A nanobody against bacterial HemY

The target is the bacterial heme biosynthesis protein HemY, or a domain of it: MIKLTENAVKEIKRVIVENNLPEDTGIRIGIKGGGCAGFTYVFDFDNKPGEFDEIFESGGVRVFADRKSLLYIDGTEVDFNTTLMDRGFKFNNPKAEAACGCGTSFSPKQPSFG

The binder is a nanobody of 124 residues, which starts as: QVQLVESGGGLVQAGGSLKVSCAASGRTSSLKIIAWFRQAPGKEREFVSGIEIYFGTLYADSVKGRFTISRDNTKNTVSLQMDSLKPEDTAVYYCAAAKAFPAGPSGEDAYDYWGQGTQVTVSS

This is the structural model for those sequences.
């Protein structure tokens, strides 16, 4: 399960309205390999889930994440920082052991072999 | 499928100004962000500035107030106006672009396409 804070929901809804995206648009949360701590978060706006997606709802916003990504990011809370100096989405992942200072990449708590 | 070409680098004295440009070609309609990174000799590549669809412009703290990023939609170019240049700004400046929004735009591993870079040298 991925949860969105009130600030994250407000920002996502603002983008949907201001850019005239379809009303059934939600947010896709994913990861890429790489980054300073091993994985980096990415996101997109989408209204069509794929075959292997899990779908959540948080604050009236649909959240898509594929099942492989969820192995690493399940339980993450997504926030949006509105401060002038550090504006952007923040990811609070209980499965992360380490993160870069910006909070956009992480290492899993239980690393695999190698 | 997307090509990025930087131009406009050169030699300038401290306190001066320089403009670098990034021309994007190919299937550019899928891009969510175009950004500038830089790499000084012996240092890791670092984020400088970016433009995101829907979210606007972003600046590293070290360049806020001195650098201005802009986009020319008619020429499909993104430019970085660099004012009040310091010797510490000396680096190869890279244009980068991504098909998905990076949660952290400063993280280089989220970017799918990279240019070859353009040298900016600020003499004291």
């Amino acid at each position: 399960m991925i949860k969105l804070t009130e600030n994250a929901v407000k920002e996502i809804k603002r983008v949907i309205v201001e850019n005239n995206l379809p009303e059934d648009t939600g947010i896709r949360i994913g990861i890429k390999g790489g980054g300073c701590a091993g994985f980096t978060y990415v996101f997109d706006f989408d209204n069509k889930p794929g075959e292997f997606d899990e779908i959540f709802e948080s604050g009236g916003v649909r959240v898509f994440a594929d099942r492989k990504s969820l192995l690493y990011i399940d339980g993450t809370e997504v926030d949006f920082n509105t401060t002038l100096m550090d504006r952007g989405f923040k990811f609070n992942n209980p499965k992360a052991e380490a993160a870069c200072g910006c909070g956009t990449s992480f290492s899993p708590k239980q690393p695999s072999f190698g | 499928q997307v090509q990025l070409v930087e131009s406009g680098g050169g030699l300038v004295q401290a306190g001066g100004s320089l403009k670098v440009s990034c021309a994007a070609s190919g299937r550019t309609s899928s891009l969510k962000i175009i950004a500038w990174f830089r790499q000084a000799p012996g240092k890791e590549r670092e984020f400088v500035s970016g433009i995101e669809i829907y979210f606007g412009t972003l600046y590293a703290d070290s360049v806020k107030g001195r650098f201005t990023i802009s986009r020319d939609n008619t020429k499909n170019t993104v430019s970085l106006q660099m004012d009040s240049l310091k010797p510490e700004d000396t680096a190869v400046y890279y244009c980068a672009a991504a098909k998905a929004f990076p949660a952290g735009p400063s993280g280089e591993d989220a970017y799918d396409y990279w240019g070859q870079g353009t040298q900016v040298t600020v003499s004291s």

The site spans a helical stretch of the target (E11, R14, V15, N19), strands (K32, T40 to F45, F80, F89, F91) and nearby loops. The binder's CDR2 lies against the helix and the neighboring phenylalanines, its CDR3 pairs backbone to backbone with target Y41 and F43, and its CDR1 reaches target D44. Numbering is sequential along each chain and follows no antibody scheme.

Every structure and binding outcome here is computed, and none is measured. Each mutant is made from the reference, the best design so far, and compared with it.

P102K replaces a CDR3 proline that only grazes target Y41, V42 and F43. Predicted affinity turns out far lower. No reliable pose emerges, so the cause must be inferred: lysine may bring unwelcome positive charge near target K32, or remove a constraint that shapes the loop.

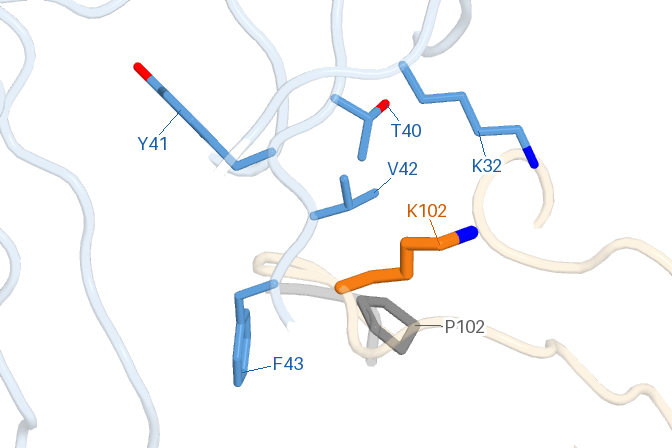
Binder swap P102K near target K32 and T40 to F43, with the old side chain gray, the new one orange and target residues blue. Throughout, dashed lines are the polar contacts of just the one model drawn; a bond that most other predictions lack is treated as absent in the text.

A110D changes a CDR3 alanine whose backbone hydrogen-bonds to target K32. The variant is predicted to bind much worse, and its placement is uncertain. An acid near a lysine looks attractive, but a carboxylate is costly to strip of water and may not fit where a methyl group does.

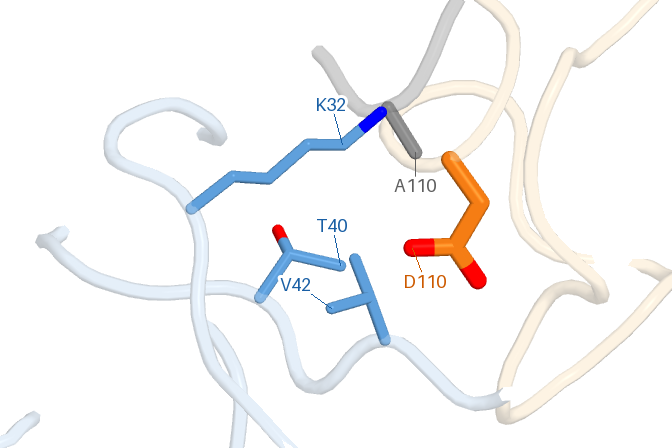
Binder swap A110D with target K32, T40 and V42.

F55Y+P102R alters that lightly touching proline along with CDR2's F55, which rests against target E11, V15, F43, F45 and F89. With these swaps in the binder, modelled affinity falls steeply and no dependable pose remains. Arginine may repeat the trouble with lysine at 102, so tyrosine cannot be judged separately.

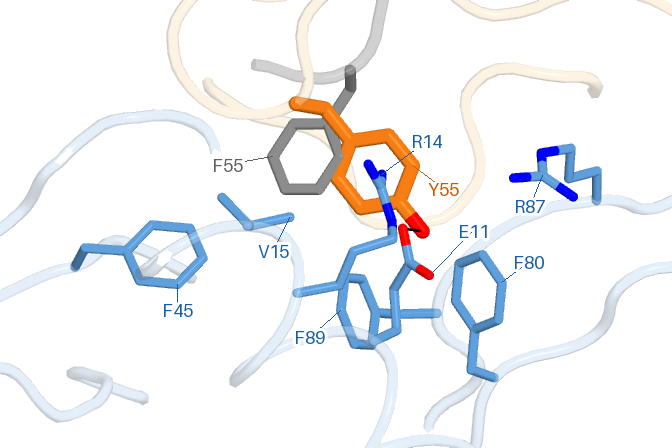
Binder swap F55Y with target E11, R14, V15, F45, F80, R87 and F89.

F55M+F101I+D112E changes F55 and two CDR3 residues. F101 lies along target F43, D44 and F45, sharing a backbone hydrogen bond with F43, while D112 forms a salt bridge with target K32. Predicted binding badly underperforms the reference, with no trustworthy pose. Losing two aromatic rings and lengthening the acid could each contribute.

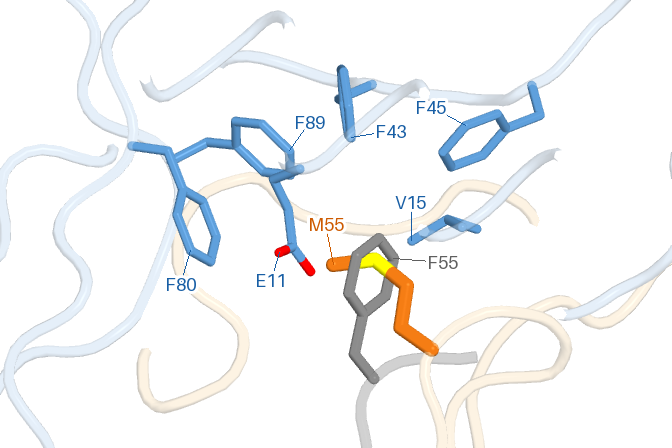
Binder swap F55M with target E11, V15, F43, F45, F80 and F89.

D112T changes only the aspartate paired with target K32. The mutant is expected to bind less avidly than the reference. Its pose is unresolved, but neutral threonine cannot form a salt bridge, which suggests that the charge helps here.

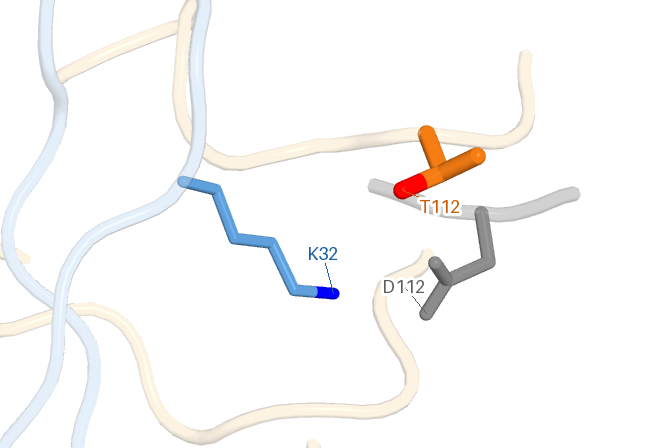
Binder swap D112T with target K32.

G104N gives a side chain to a CDR3 glycine that just brushes target T104. Predicted affinity turns out far higher, and this mutant becomes the reference. The asparagine settles against Q110 in the target's C-terminal tail, while binder F55 loses its contact with E11 and binder D109 its packing on G35. The small amide may add a foothold on the tail, or replacing flexible glycine may steady the loop.

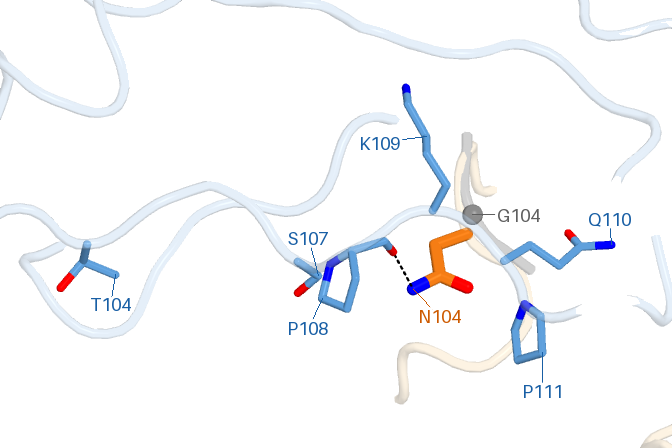
Binder swap G104N with target T104 and S107 to P111.

Y54F+L58V+P105S involves CDR2's Y54, which lies against target V15, N19, L21 and F45; L58, which has no steady target contact; and P105, which grazes target Q110. The variant is predicted to bind worse. The pose shifts, with F54 keeping the tyrosine's partners, V58 still making no steady contact and S105 losing touch with the target. The missing hydroxyl or a looser CDR3 might be responsible.

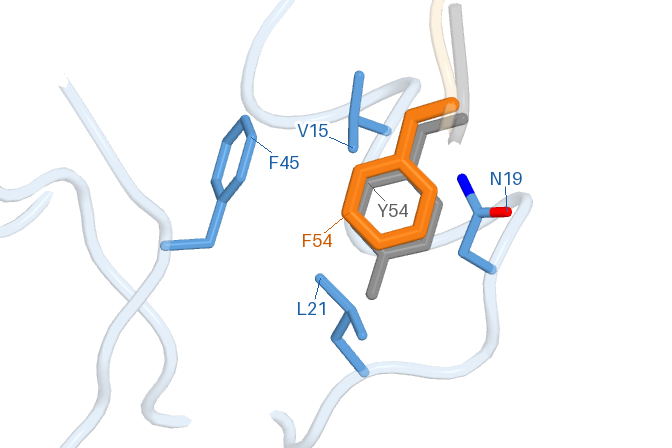
Binder swap Y54F with target V15, N19, L21 and F45.

Y54G+D112Y replaces both the tyrosine lying against the target's helix and the acid that pairs with target K32. With this pair in the binder, computed affinity drops sharply, and no convincing pose is found. Glycine offers nothing to cover V15 and L21, and tyrosine at 112 has no charge, so both swaps plausibly cost something.

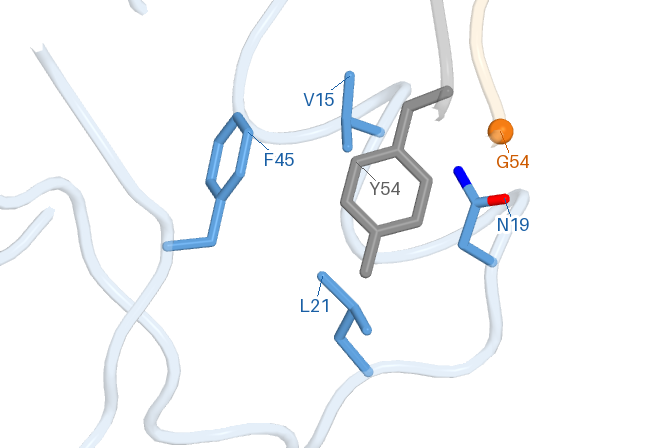
Binder swap Y54G, laid onto the reference's pose, with target V15, N19, L21 and F45.

F55M now comes alone, at a ring that in this reference contacts target V15, F43, F45 and F89. Its predicted binding underperforms the reference. Methionine keeps V15, F43 and F45 but loses F89. It is hydrophobic too, yet a slim, flexible chain probably fills this phenylalanine-lined patch less well than a broad ring.

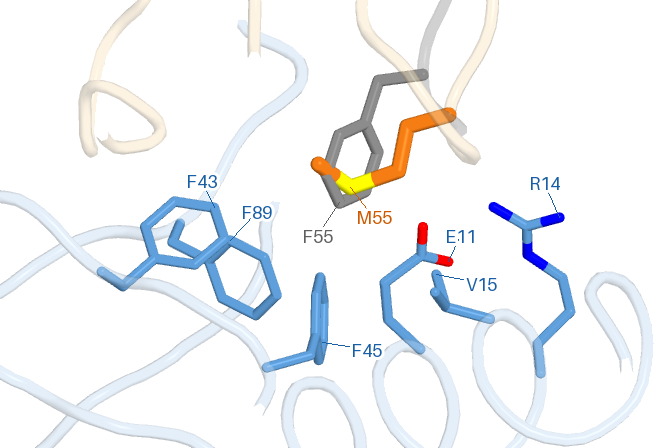
Binder swap F55M with target E11, R14, V15, F43, F45 and F89.

Y54Q+P102R+N104K changes the tyrosine on the target's helix, the proline beside target Y41 to F43 and the asparagine on target Q110. The mutant should bind far less avidly than the reference, and it cannot be placed reliably. It gives up a ring and adds two positive charges to CDR3, either of which could explain the loss.

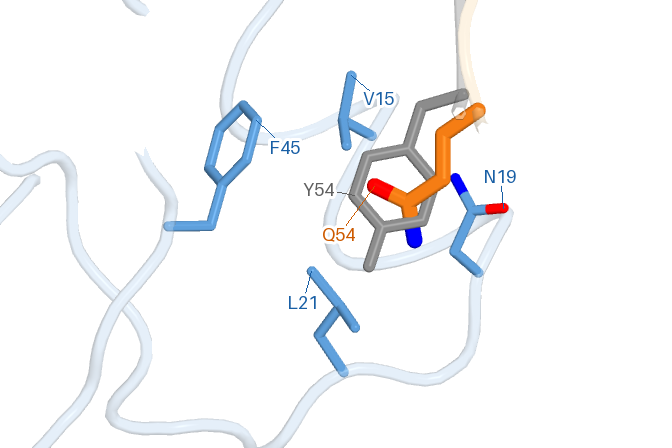
Binder swap Y54Q, laid onto the reference's pose, with target V15, N19, L21 and F45.

L58V shortens a CDR2 side chain that has no lasting contact with the target. Predicted affinity turns out about the same, and the reference stays. Valine makes no steady contact either. This suggests that the loss with Y54F+L58V+P105S comes mainly from one or both of the other swaps.

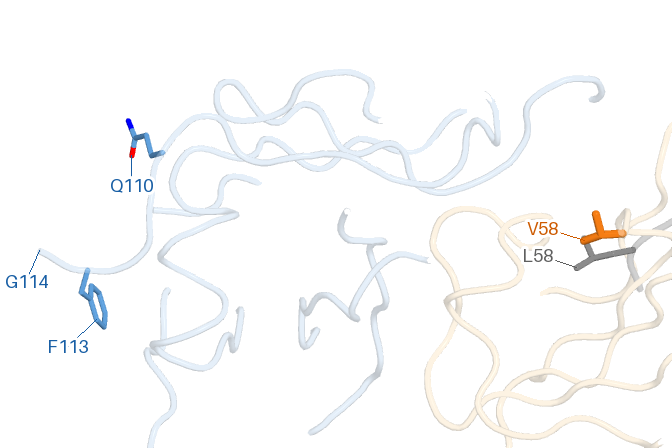
Binder swap L58V with target Q110, F113 and G114.

K99T+S106T+D112N changes three CDR3 residues: K99 grazes target D44, S106 grazes target P111 and F113, and D112 is the partner of target K32. The variant is predicted to bind much worse and has no credible pose. Asparagine keeps aspartate's shape without its charge, so the result fits a role for the salt bridge, though the two threonines may share the blame.

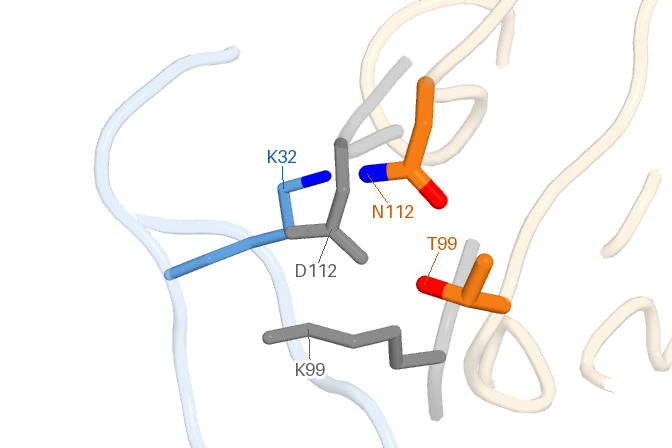
Binder swaps D112N and K99T, with target K32 drawn.

K32R+L58Y changes the binder's own K32, in CDR1, which forms a salt bridge with target D44, together with the unengaged L58. With both in the binder, predicted affinity falls a long way, leaving no reliable pose. Arginine keeps the charge but changes its reach and geometry, while tyrosine adds bulk that may crowd the interface. Their effects cannot be separated.

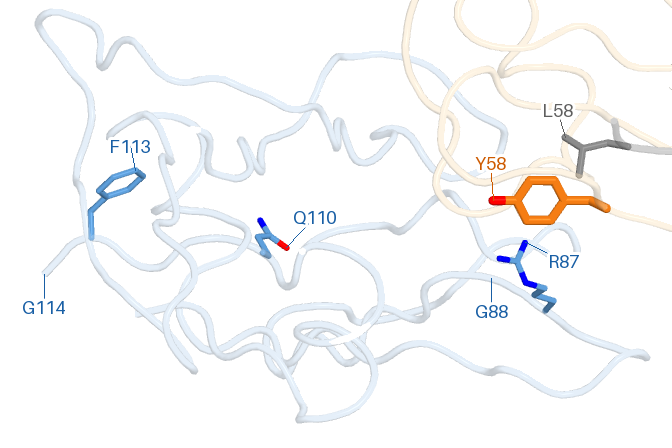
Binder swap L58Y with target R87, G88, Q110, F113 and G114.

K99R exchanges one basic residue for another at a position in only faint contact with target D44. Its modelled binding parallels the reference, which is retained. Arginine touches D44 just as lightly, so the conserved charge and marginal location probably leave little to change.

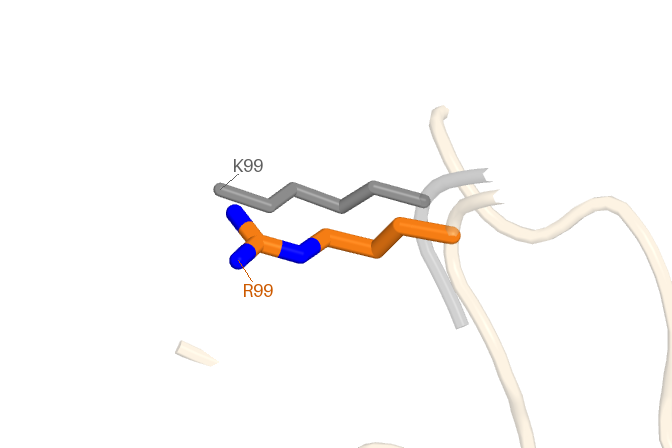
Binder swap K99R, with no target residue close enough to be drawn.

Y54R+F101P+S106Q replaces the tyrosine on the target's helix, the phenylalanine paired with target F43 and the serine near target P111 and F113. The mutant is expected to bind far less avidly than the reference, and its pose is undetermined. Two rings disappear, and proline has no backbone NH and suits a strand poorly, so it may also disrupt the pairing with F43.

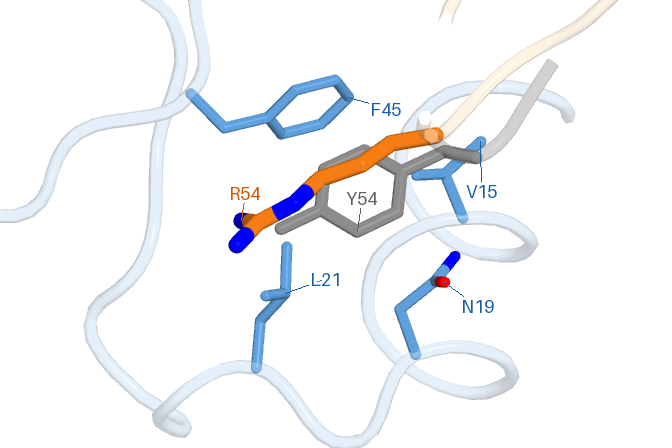
Binder swap Y54R with target V15, N19, L21 and F45.

A100V+P102I+D109E lies wholly in CDR3. A100 rests on target V42, P102 skims Y41 to F43, and D109 by now only brushes target K32 and T40. Predicted affinity turns out higher, and all three swaps pass into the reference. The pose shifts: V100 stays on V42, I102 lightly touches T40, Y41 and F43, and E109 packs against G34 and hydrogen-bonds to its backbone.

Valine and isoleucine favor extended backbone and may support the strand pairing, while glutamate reaches farther than aspartate, but no single swap can be credited. Proline is evidently dispensable at 102 in this setting, which points toward charge as the problem with lysine and arginine.

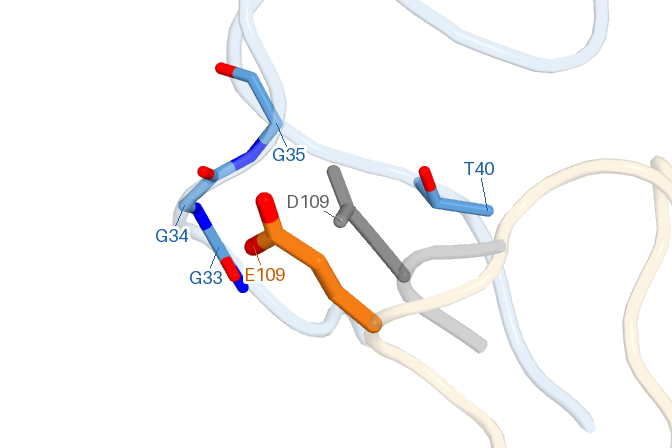
Binder swap D109E with target G33, G34, G35 and T40.

F55W+T57P changes two CDR2 residues. F55 once more touches target E11 as well as V15, F43, F45 and F89, while T57 has no steady target contact. The variant is predicted to bind better and becomes the reference. W55 keeps the hydrophobic partners, hydrogen-bonds to E11 and makes a backbone hydrogen bond to target R87. P57 has no steady contact, and binder Y54 loses target L21. An indole offers both a broad ring and an NH donor, which seems to suit a hydrophobic patch edged by an acid, although proline may also help by stiffening the loop.

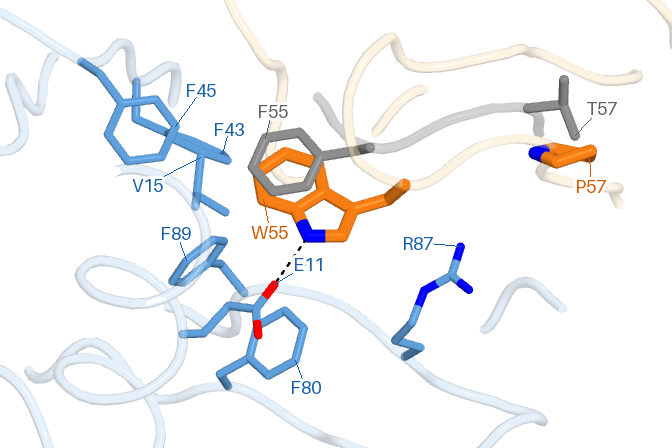
Binder swaps F55W and T57P with target E11, V15, F43, F45, F80, R87 and F89.

The best design overall carries F55W+T57P+A100V+P102I+G104N+D109E. It is predicted to bind far better than the start, and its interface is modelled with confidence.

Its sequence is: QVQLVESGGGLVQAGGSLKVSCAASGRTSSLKIIAWFRQAPGKEREFVSGIEIYWGPLYADSVKGRFTISRDNTKNTVSLQMDSLKPEDTAVYYCAAAKVFIANPSGEEAYDYWGQGTQVTVSS

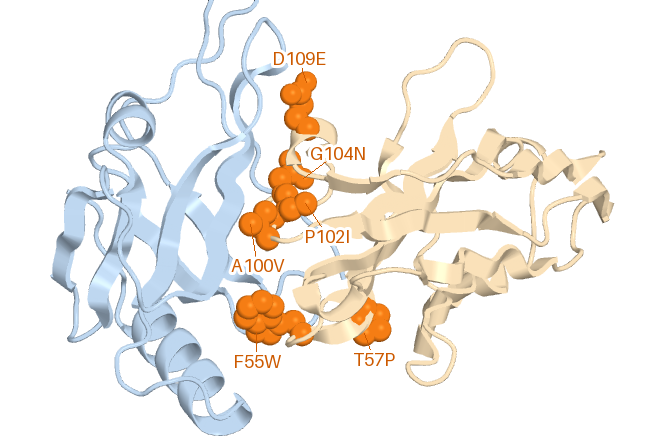
The final complex, with the target pale blue, the binder pale orange and the side chains that differ from the start as orange spheres.

The predictions favor a binder that covers the target's hydrophobic face with rings and pairs with its strand. Position 55 does best with a large aromatic against target V15, F43, F45 and F89, with tryptophan also bonding to E11. Y54 covers target V15, N19 and F45, while F101 and A103 hydrogen-bond through their backbones to target F43 and Y41. Binder K32 keeps its salt bridge to target D44. These last four residues are worth preserving, though none is tested alone.

Around this core, the predictions favor asparagine at 104, the clearest single gain, and, as a set, branched hydrophobic residues at 100 and 102 with glutamate at 109, which ends up against target G33. Alanine suits position 110, against target K32. Aspartate remains the safest choice at 112, although its salt bridge is not among the final contacts. Conservative swaps at 58 and 99 make little difference. The changes to avoid are positive charge at 102, aspartate at 110, loss of the charge at 112 and loss of the ring at 55, and probably loss of the rings at 54 and 101 as well.